# A minibinder against chemotaxis protein CheW

CheW is a bacterial adaptor protein that couples chemoreceptors to the kinase CheA. The site considered here consists mostly of β-strands, where valine and isoleucine side chains lie among charged and polar ones.

Target sequence: MDNSVLNETKQYLTFKLTDEVFGVDVAQVREILDYVKITKVPQTPEFMKGVINLRGSVVPVVDMNLKFGMSSTEKTVNTCIVVVEVKIGDETTVIGALVDSVQEVFEIESKNIEPAPKIGTRLKTEFIKGMGKHNETFIIILDIDKVFSSEELNLVQNTVNAKTNEETLIS

Starting binder, 64 residues: PSYRIVDFNSYEDAKEVIEELGLDPSVVKIDGGKVIVRGENKKEAEELVEKIRKKYEEYLKENQ

Predicted starting complex, target first:
């Protein structure tokens, strides 16, 4: 049984941030939402866009353009929130990634994924699994588990929890 | 285009449901227990999801 050979090809959900195409392993994508109103959380970094209510759960939303040092994501009919499940330490966390548009879902063989270039990128190399190519277009394959830090996510959760507790005690 | 995801218990369940509905790769792709649905707009994507969910419920009853 050669299940290891079958696991060399993965499907990637691709999306745009400004003029660049990125990809994330579909296995880590829980949901794809059209833009919904995001509730701002005060005293968080600008890239922490806020939170949304996803079926009763509070999900932090990160502006991926801002996270990667680009201009803020503009709301259009194509703007999406890609809900991903990421592993940070021993814990699995659900995060909304605000992106300019979702492009396509297609397979990329691991042999067609090259190491990230050391120069010419504005992203930390730890965020990038590699560079894929599809129909003459380069795709930055993200290691989504490494893009977000527990410190960044705890800022949102701590602020949300503190506000909720204060409202409960006062109300 | 608008995308949605429908979770299935297994790849085999997803494959059988999608085949019974006759949906082609332009509107669905299967990855493990996930079905990625593509509609030209929100309404079309949501209608496809409902069609898939309803068929999956029927499939589960017939195979339980």
């Amino acid at each position: 049984m050669d299940n290891s050979v079958l696991n060399e090809t993965k499907q990637y959900l691709t999306f745009k941030l400004t003029d660049e195409v990125f990809g994330v392993d579909v296995a880590q994508v829980r949901e794809i939402l059209d833009y919904v109103k995001i509730t701002k959380v005060p005293q968080t970094p600008e890239f922490m866009k806020g939170v949304i209510n996803l079926r009763g759960s509070v999900v932090p939303v990160v502006d991926m353009n801002l996270k990667f040092g680009m201009s803020s994501t503009e709301k259009t009919v194509n703007t999406c929130i890609v809900v991903v499940e990421v592993k940070i330490g021993d814990e699995t966390t659900v995060i909304g990634a605000l992106v300019d548009s979702v492009q396509e879902v297609f397979e990329i063989e691991s042999k067609n994924i090259e190491p990230a270039p050391k120069i010419g990128t504005r992203l930390k190399t730890e965020f990038i699994k590699g560079m894929g190519k599809h129909n003459e277009t380069f795709i930055i394959i993200l290691d989504i588990d490494k893009v977000f830090s527990s410190e960044e996510l705890n800022l949102v959760q701590n602020t949300v929890n503190a506000k909720t507790n204060e409202e409960t005690l006062i109300s | 285009p608008s995308y949605r995801i429908v979770d299935f218990n297994s790849y085999e369940d997803a494959k059988e449901v999608i085949e019974e509905l006759g949906l082609d790769p332009s509107v669905v792709k299967i990855d493990g227990g996930k079905v990625i649905v593509r509609g030209e707009n929100k309404k079309e994507a949501e209608e496809l999801v409902e069609k898939i969910r309803k068929k999956y419920e029927e499939y589960l009853k017939e195979n339980q």

In the starting complex, binder I5 rests against target V29 and I32, and binder I36 against target V26 and V105. Binder K34 hydrogen-bonds to the backbone of target V29, while binder R4 and K42 form salt bridges with target D34.

All structures and binding effects here are computed, not measured. Each variant is made from, and compared with, the best design so far, called the current lead.

## R4Y

In silico, the R4Y variant's affinity declines relative to the starting design. Binder R4, on strand 1, pairs with target D34, and tyrosine has no positive charge to offer that carboxylate. The variant has no reliably modelled pose, and the starting design remains the current lead.

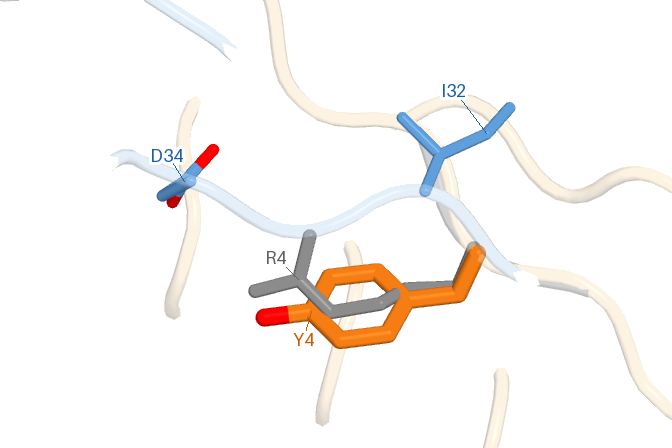
R4Y laid onto the earlier pose near target I32 and D34, with the old side chain gray, the new one orange and target residues blue. These views use one predicted model apiece and draw its polar contacts as dashes; the text follows the consensus of the predictions, so the two can differ.

## D7Y

The prediction for D7Y is weaker binding. Binder D7, on strand 1, has no steady target partner, so no lost contact explains the result. The bulky ring may be hard to accommodate, but the variant's placement is too uncertain to tell.

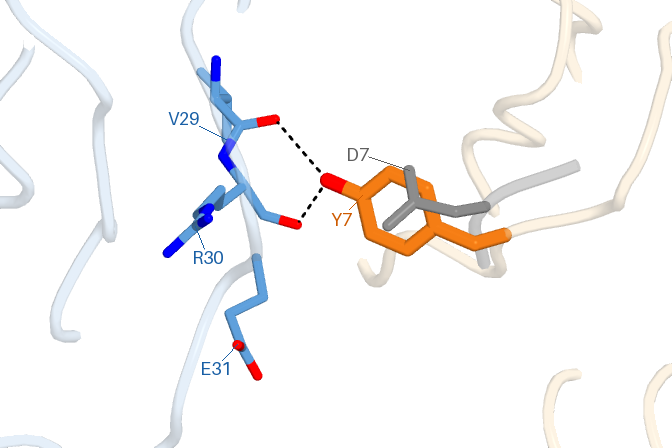
D7Y beside target V29, R30 and E31.

## Y3R+R4K

The Y3R+R4K change seems to hurt predicted binding. On strand 1, binder Y3 grazes target I32 and V102 through E104. The swaps remove its ring and shorten the cation facing target D34. No dependable complex emerges, and either swap could be responsible.

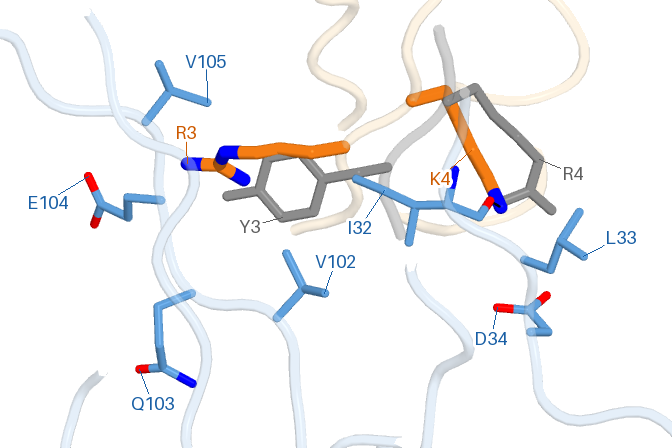
Y3R+R4K with target I32 through D34 and V102 through V105.

## R4M+D31N

Applied to the current lead, R4M+D31N is predicted to disfavor binding. Methionine cannot keep the salt bridge to target D34, while asparagine neutralizes binder D31, a strand 2 residue lightly touching target Q11 and V26. The missing bridge is a plausible cause, though the new contacts are unresolved.

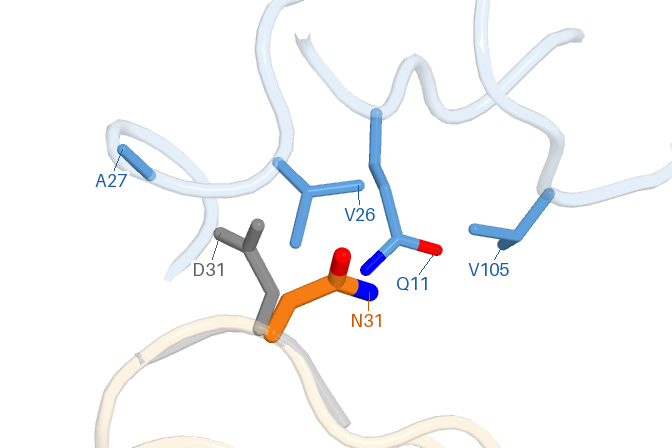
D31N laid onto the earlier pose, near target Q11, V26, A27 and V105.

## R4N+D31Y

In this binder, R4N+D31Y reduces computed binding. The same positions now carry a short amide and a large ring, and the binder finds no clear placement. Like methionine, asparagine lacks the charge that suits target D34, which may be the shared problem.

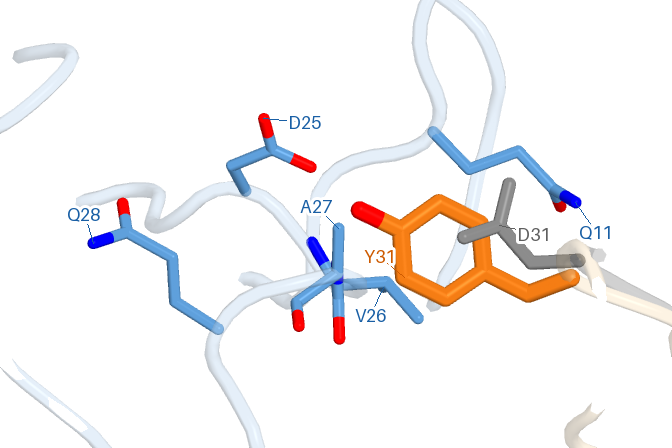
D31Y laid onto the earlier pose, near target Q11 and D25 through Q28.

## I30R+I36M

Modelled affinity for I30R+I36M falls below that of the current lead. Binder I30, on strand 2, only brushes target Q11, whereas I36, on strand 3, sits against target V26 and V105. With no trustworthy pose, the effect of the added charge cannot be separated from that of the longer, more flexible methionine.

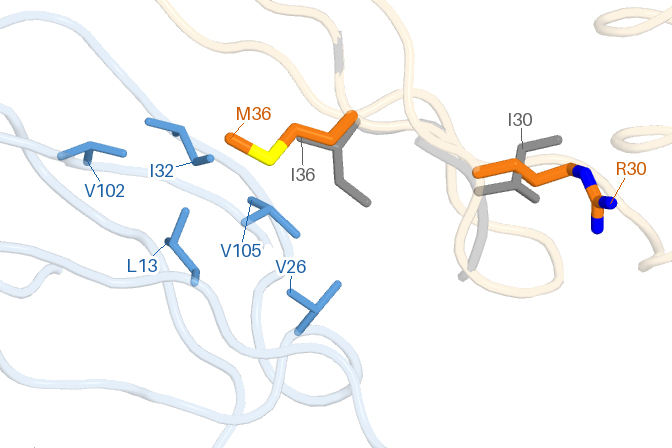
I30R+I36M laid onto the earlier pose, near target L13, V26, I32, V102 and V105.

## I30S

For I30S, predicted binding is down, and the binder's position becomes uncertain. The marginal contact between binder I30 and target Q11 hardly explains this. Isoleucine favors β-strands and may support the binder's own fold better than a small, polar serine.

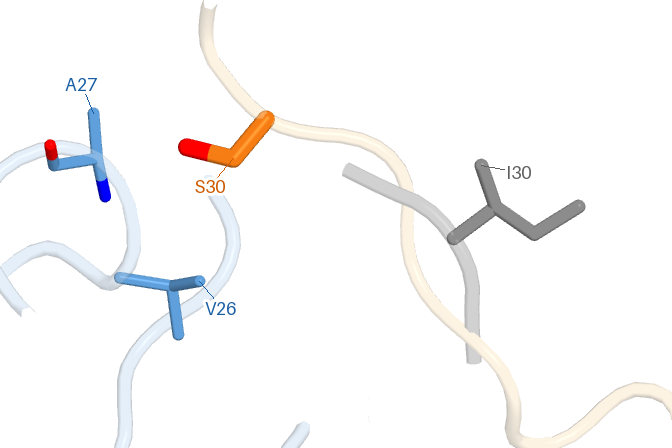
I30S laid onto the earlier pose, near target V26 and A27.

## R4I

The R4I swap appears to hurt binding in the calculations. Isoleucine suits a strand but cannot pair with target D34 as arginine does, and no convincing complex forms. Charge and reach probably matter more here than strand preference.

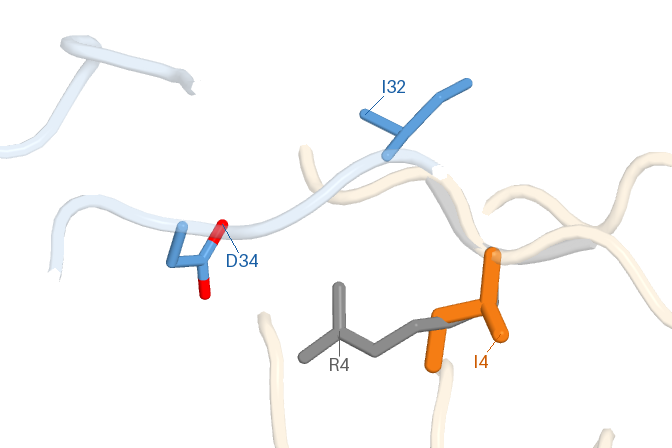
R4I laid onto the earlier pose, near target I32 and D34.

## R4I+K34R

Introduced into the current lead, R4I+K34R is expected to disfavor binding. Binder K34, on strand 3, lies against target A27 and hydrogen-bonds to the V29 backbone. Arginine could in principle do likewise, but the pose is unresolved. Since R4I already fares worse alone, this shows only that K34R does not rescue it.

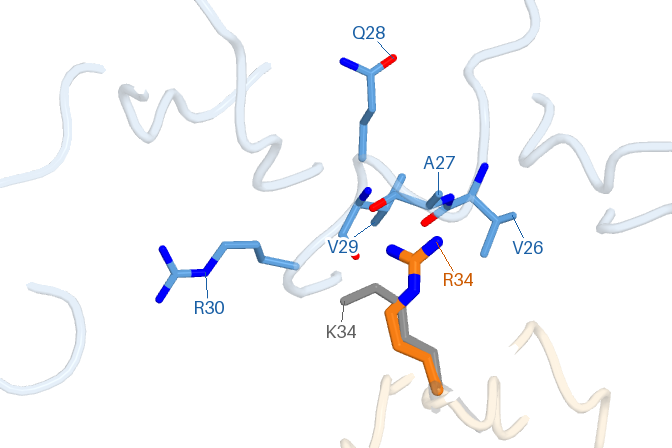
K34R laid onto the earlier pose, beside target V26 through R30.

## K42N

K42N reduces this binder's predicted binding. Binder K42 reaches from helix 2 to lie against target D34 and form a salt bridge. Asparagine is shorter and neutral, and the variant has no settled pose, suggesting that binder R4 alone is not enough at this carboxylate.

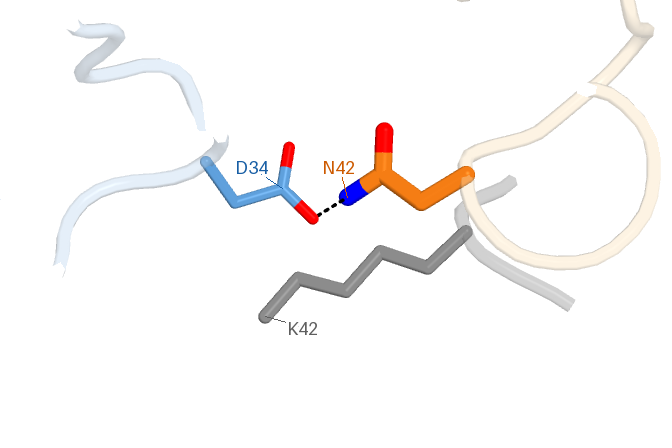
K42N beside target D34.

## I36V+K61L

In silico, the affinity of I36V+K61L improves over the starting design, and this variant becomes the current lead. Valine, one carbon smaller than isoleucine, only skims target V26 and V105. Binder position 61, on helix 2, has no steady target contact before or after.

These contacts do not explain the gain. A smaller residue at 36 might let neighboring strands seat better, or leucine might stabilize the helix, but neither swap is tested alone.

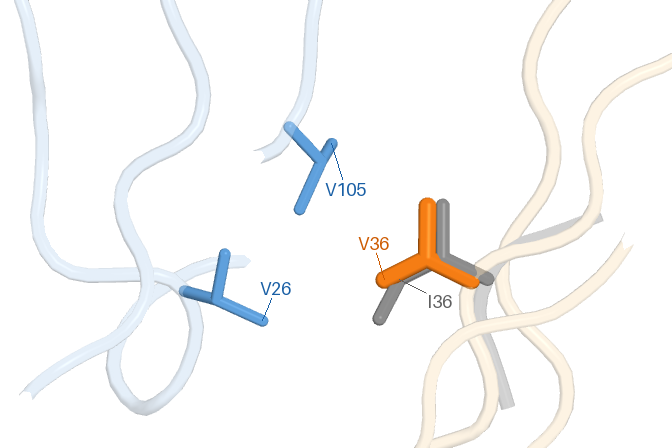
I36V facing target V26 and V105.

## Y3Q+K29R

The prediction for Y3Q+K29R is that binding is sharply down. In the current lead, binder Y3 lies against target I32, V102 and Q103 and hydrogen-bonds to the Q103 backbone. Binder K29, on strand 2, leans on target V105 and bonds to its backbone. Losing the ring or enlarging the cation could disturb this fit, and no reliable pose remains.

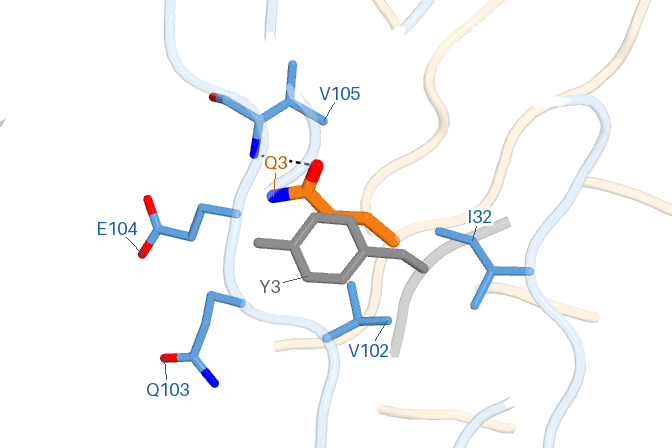
Y3Q with target I32 and V102 through V105.

## I5L+I30L

The I5L+I30L change seems to weaken modelled binding. Binder I5, on strand 1, nestles along target V29 through I32, and the backbone of binder I30 hydrogen-bonds to target Q11. Leucine is similarly hydrophobic, yet the complex becomes ill-defined. Isoleucine's β-branched shape may matter at one or both positions.

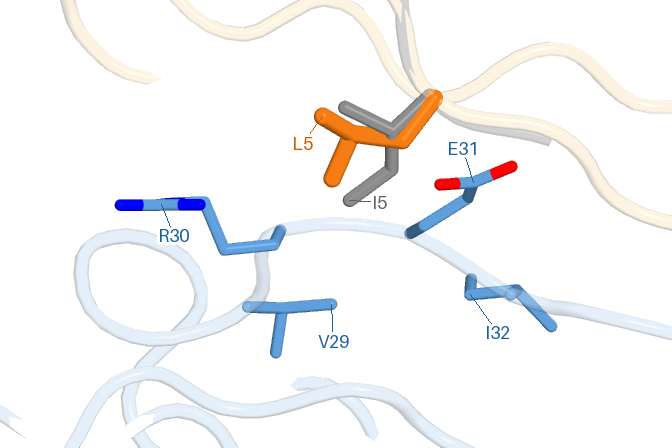
I5L along target V29, R30, E31 and I32.

## S2N

Applied to the current lead, S2N disfavors computed binding. Binder S2, early in strand 1, makes only glancing contact with target D34, and the asparagine variant cannot be placed with confidence. The contacts offer no clear explanation.

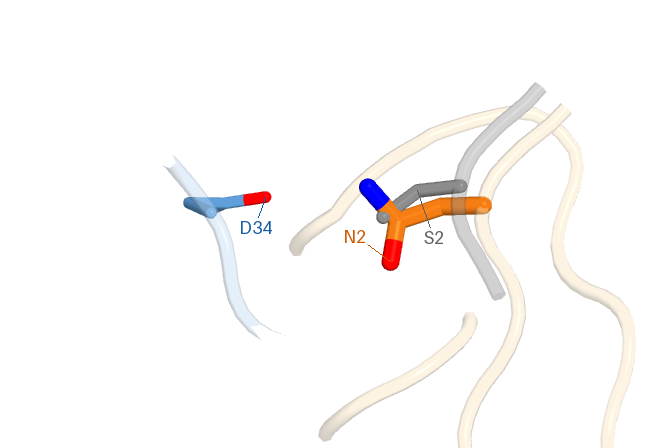
S2N near target D34.

## D31I

In this binder, D31I is predicted to reduce binding. In the current lead, binder D31 rests against target Q11 and V26 and hydrogen-bonds to Q11 and the A27 backbone, despite the like charge of nearby target D25.

With isoleucine the binder adopts a different pose, setting I31 against target F22, F68, F127 and I140. The nonpolar side chain cannot make aspartate's hydrogen bonds and apparently favors a hydrophobic patch elsewhere. The swap is not kept.

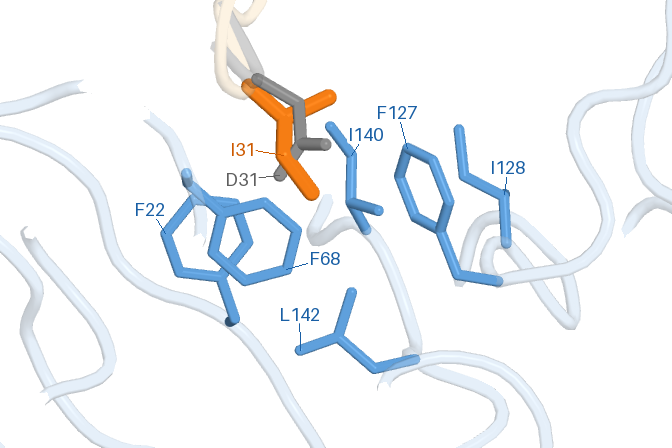
D31I with the old binder laid onto the new pose, among target F22, F68, F127, I128, I140 and L142.

## R4I+K29N

Computed affinity for R4I+K29N drops far below that of the current lead. Isoleucine again gives up the salt bridge to target D34, and asparagine may be too short to reach target V105 as binder K29 does. No credible pose results, and each swap's share of the loss is unknown.

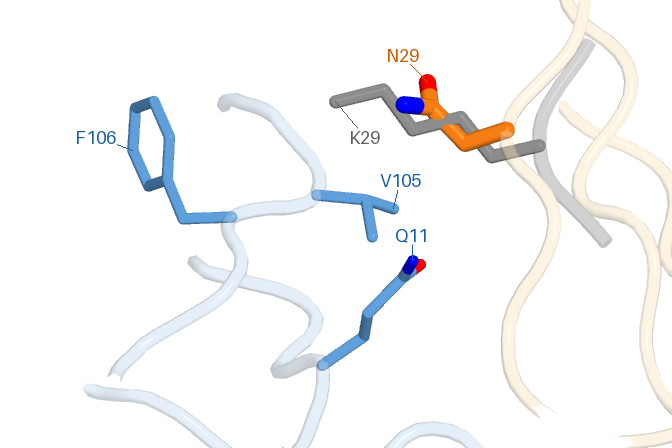
K29N near target Q11, V105 and F106.

## K42R+E46K

For K42R+E46K, predicted binding is up by a wide margin, and both helix 2 swaps join the current lead. Binder R42 keeps lysine's packing and salt bridge with target D34 and adds a hydrogen bond to the backbone of target V77, in a loop. Binder E46 has no steady partner, but K46 also bridges to target D34. More positive charge around this carboxylate plausibly helps, though the credit belongs to the pair.

Binder strand 1 adjusts too. Y3 gives up its packing with target I32 and V102 and its bond to the Q103 backbone, and settles against E104. Binder R4 gains contact with target I32, and binder D7 comes close to the like charge of target E85.

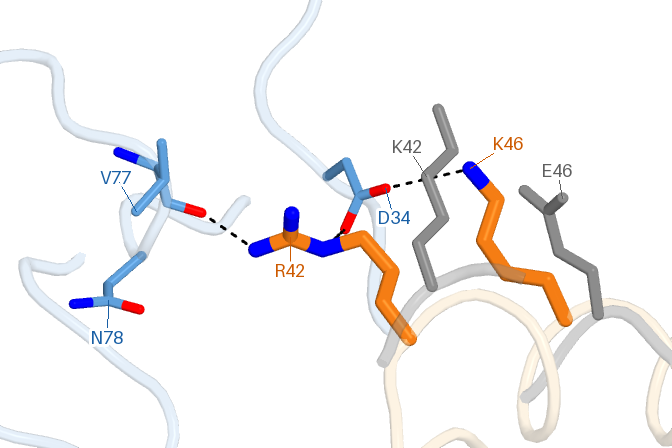
K42R+E46K with target D34, V77 and N78.

## D7S

The D7S swap seems to help predicted binding greatly, and it is kept. In the current lead, binder D7 forms a salt bridge with target R30 but sits near acidic target E85. Serine instead lies against R30 and hydrogen-bonds to its backbone. Relief from repulsion, together with the close fit of a small hydroxyl group, probably outweighs the lost bridge. Tyrosine, also neutral, fares worse here in the starting design, so size or the surrounding swaps likely matter as well.

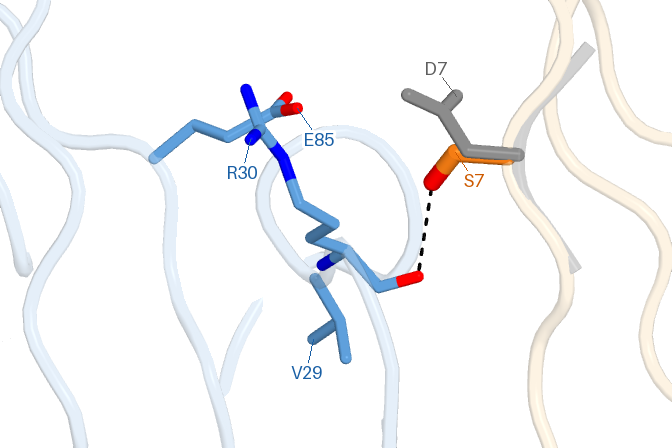
D7S with target V29, R30 and E85.

## What CheW wants from a binder

The best design overall carries D7S+I36V+K42R+E46K+K61L. It is predicted to bind far better than the starting design, with a confidently modelled interface.

Final sequence: PSYRIVSFNSYEDAKEVIEELGLDPSVVKIDGGKVVVRGENRKEAKELVEKIRKKYEEYLLENQ

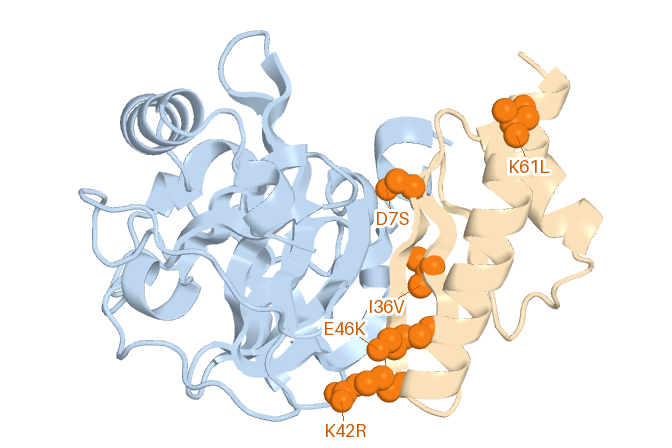
The final complex, with the target pale blue, the binder pale orange and side chains that differ from the start as orange spheres.

The predictions favor long, positive side chains around target D34, supplied by binder R4, R42 and K46. Every variant that replaces R4 fares worse, as does a neutral asparagine at 42. Other acidic target residues also find partners in the final model: E107 with binder K29, E85 with binder K34, and E31 with binder R53, although that arginine lies near the like charge of target R55.

On the binder's strands, the predictions favor aromatic Y3 against target E104 and V105, β-branched I5 against target V26, V29 and I32, and compact V36, tested only alongside L61, against target V105. Polar side chains complete the fit, with small, neutral S7 and long K34 bonding to the target's backbone and D31 to target Q11.

The changes to avoid, on this computed evidence, are removing positive charge near target D34, placing an acid near target E85, and putting a bulky ring at binder position 7 or a hydrophobic residue at 31. Binder S2 and I30 are also best retained, since even positions with little target contact can be sensitive to a swap.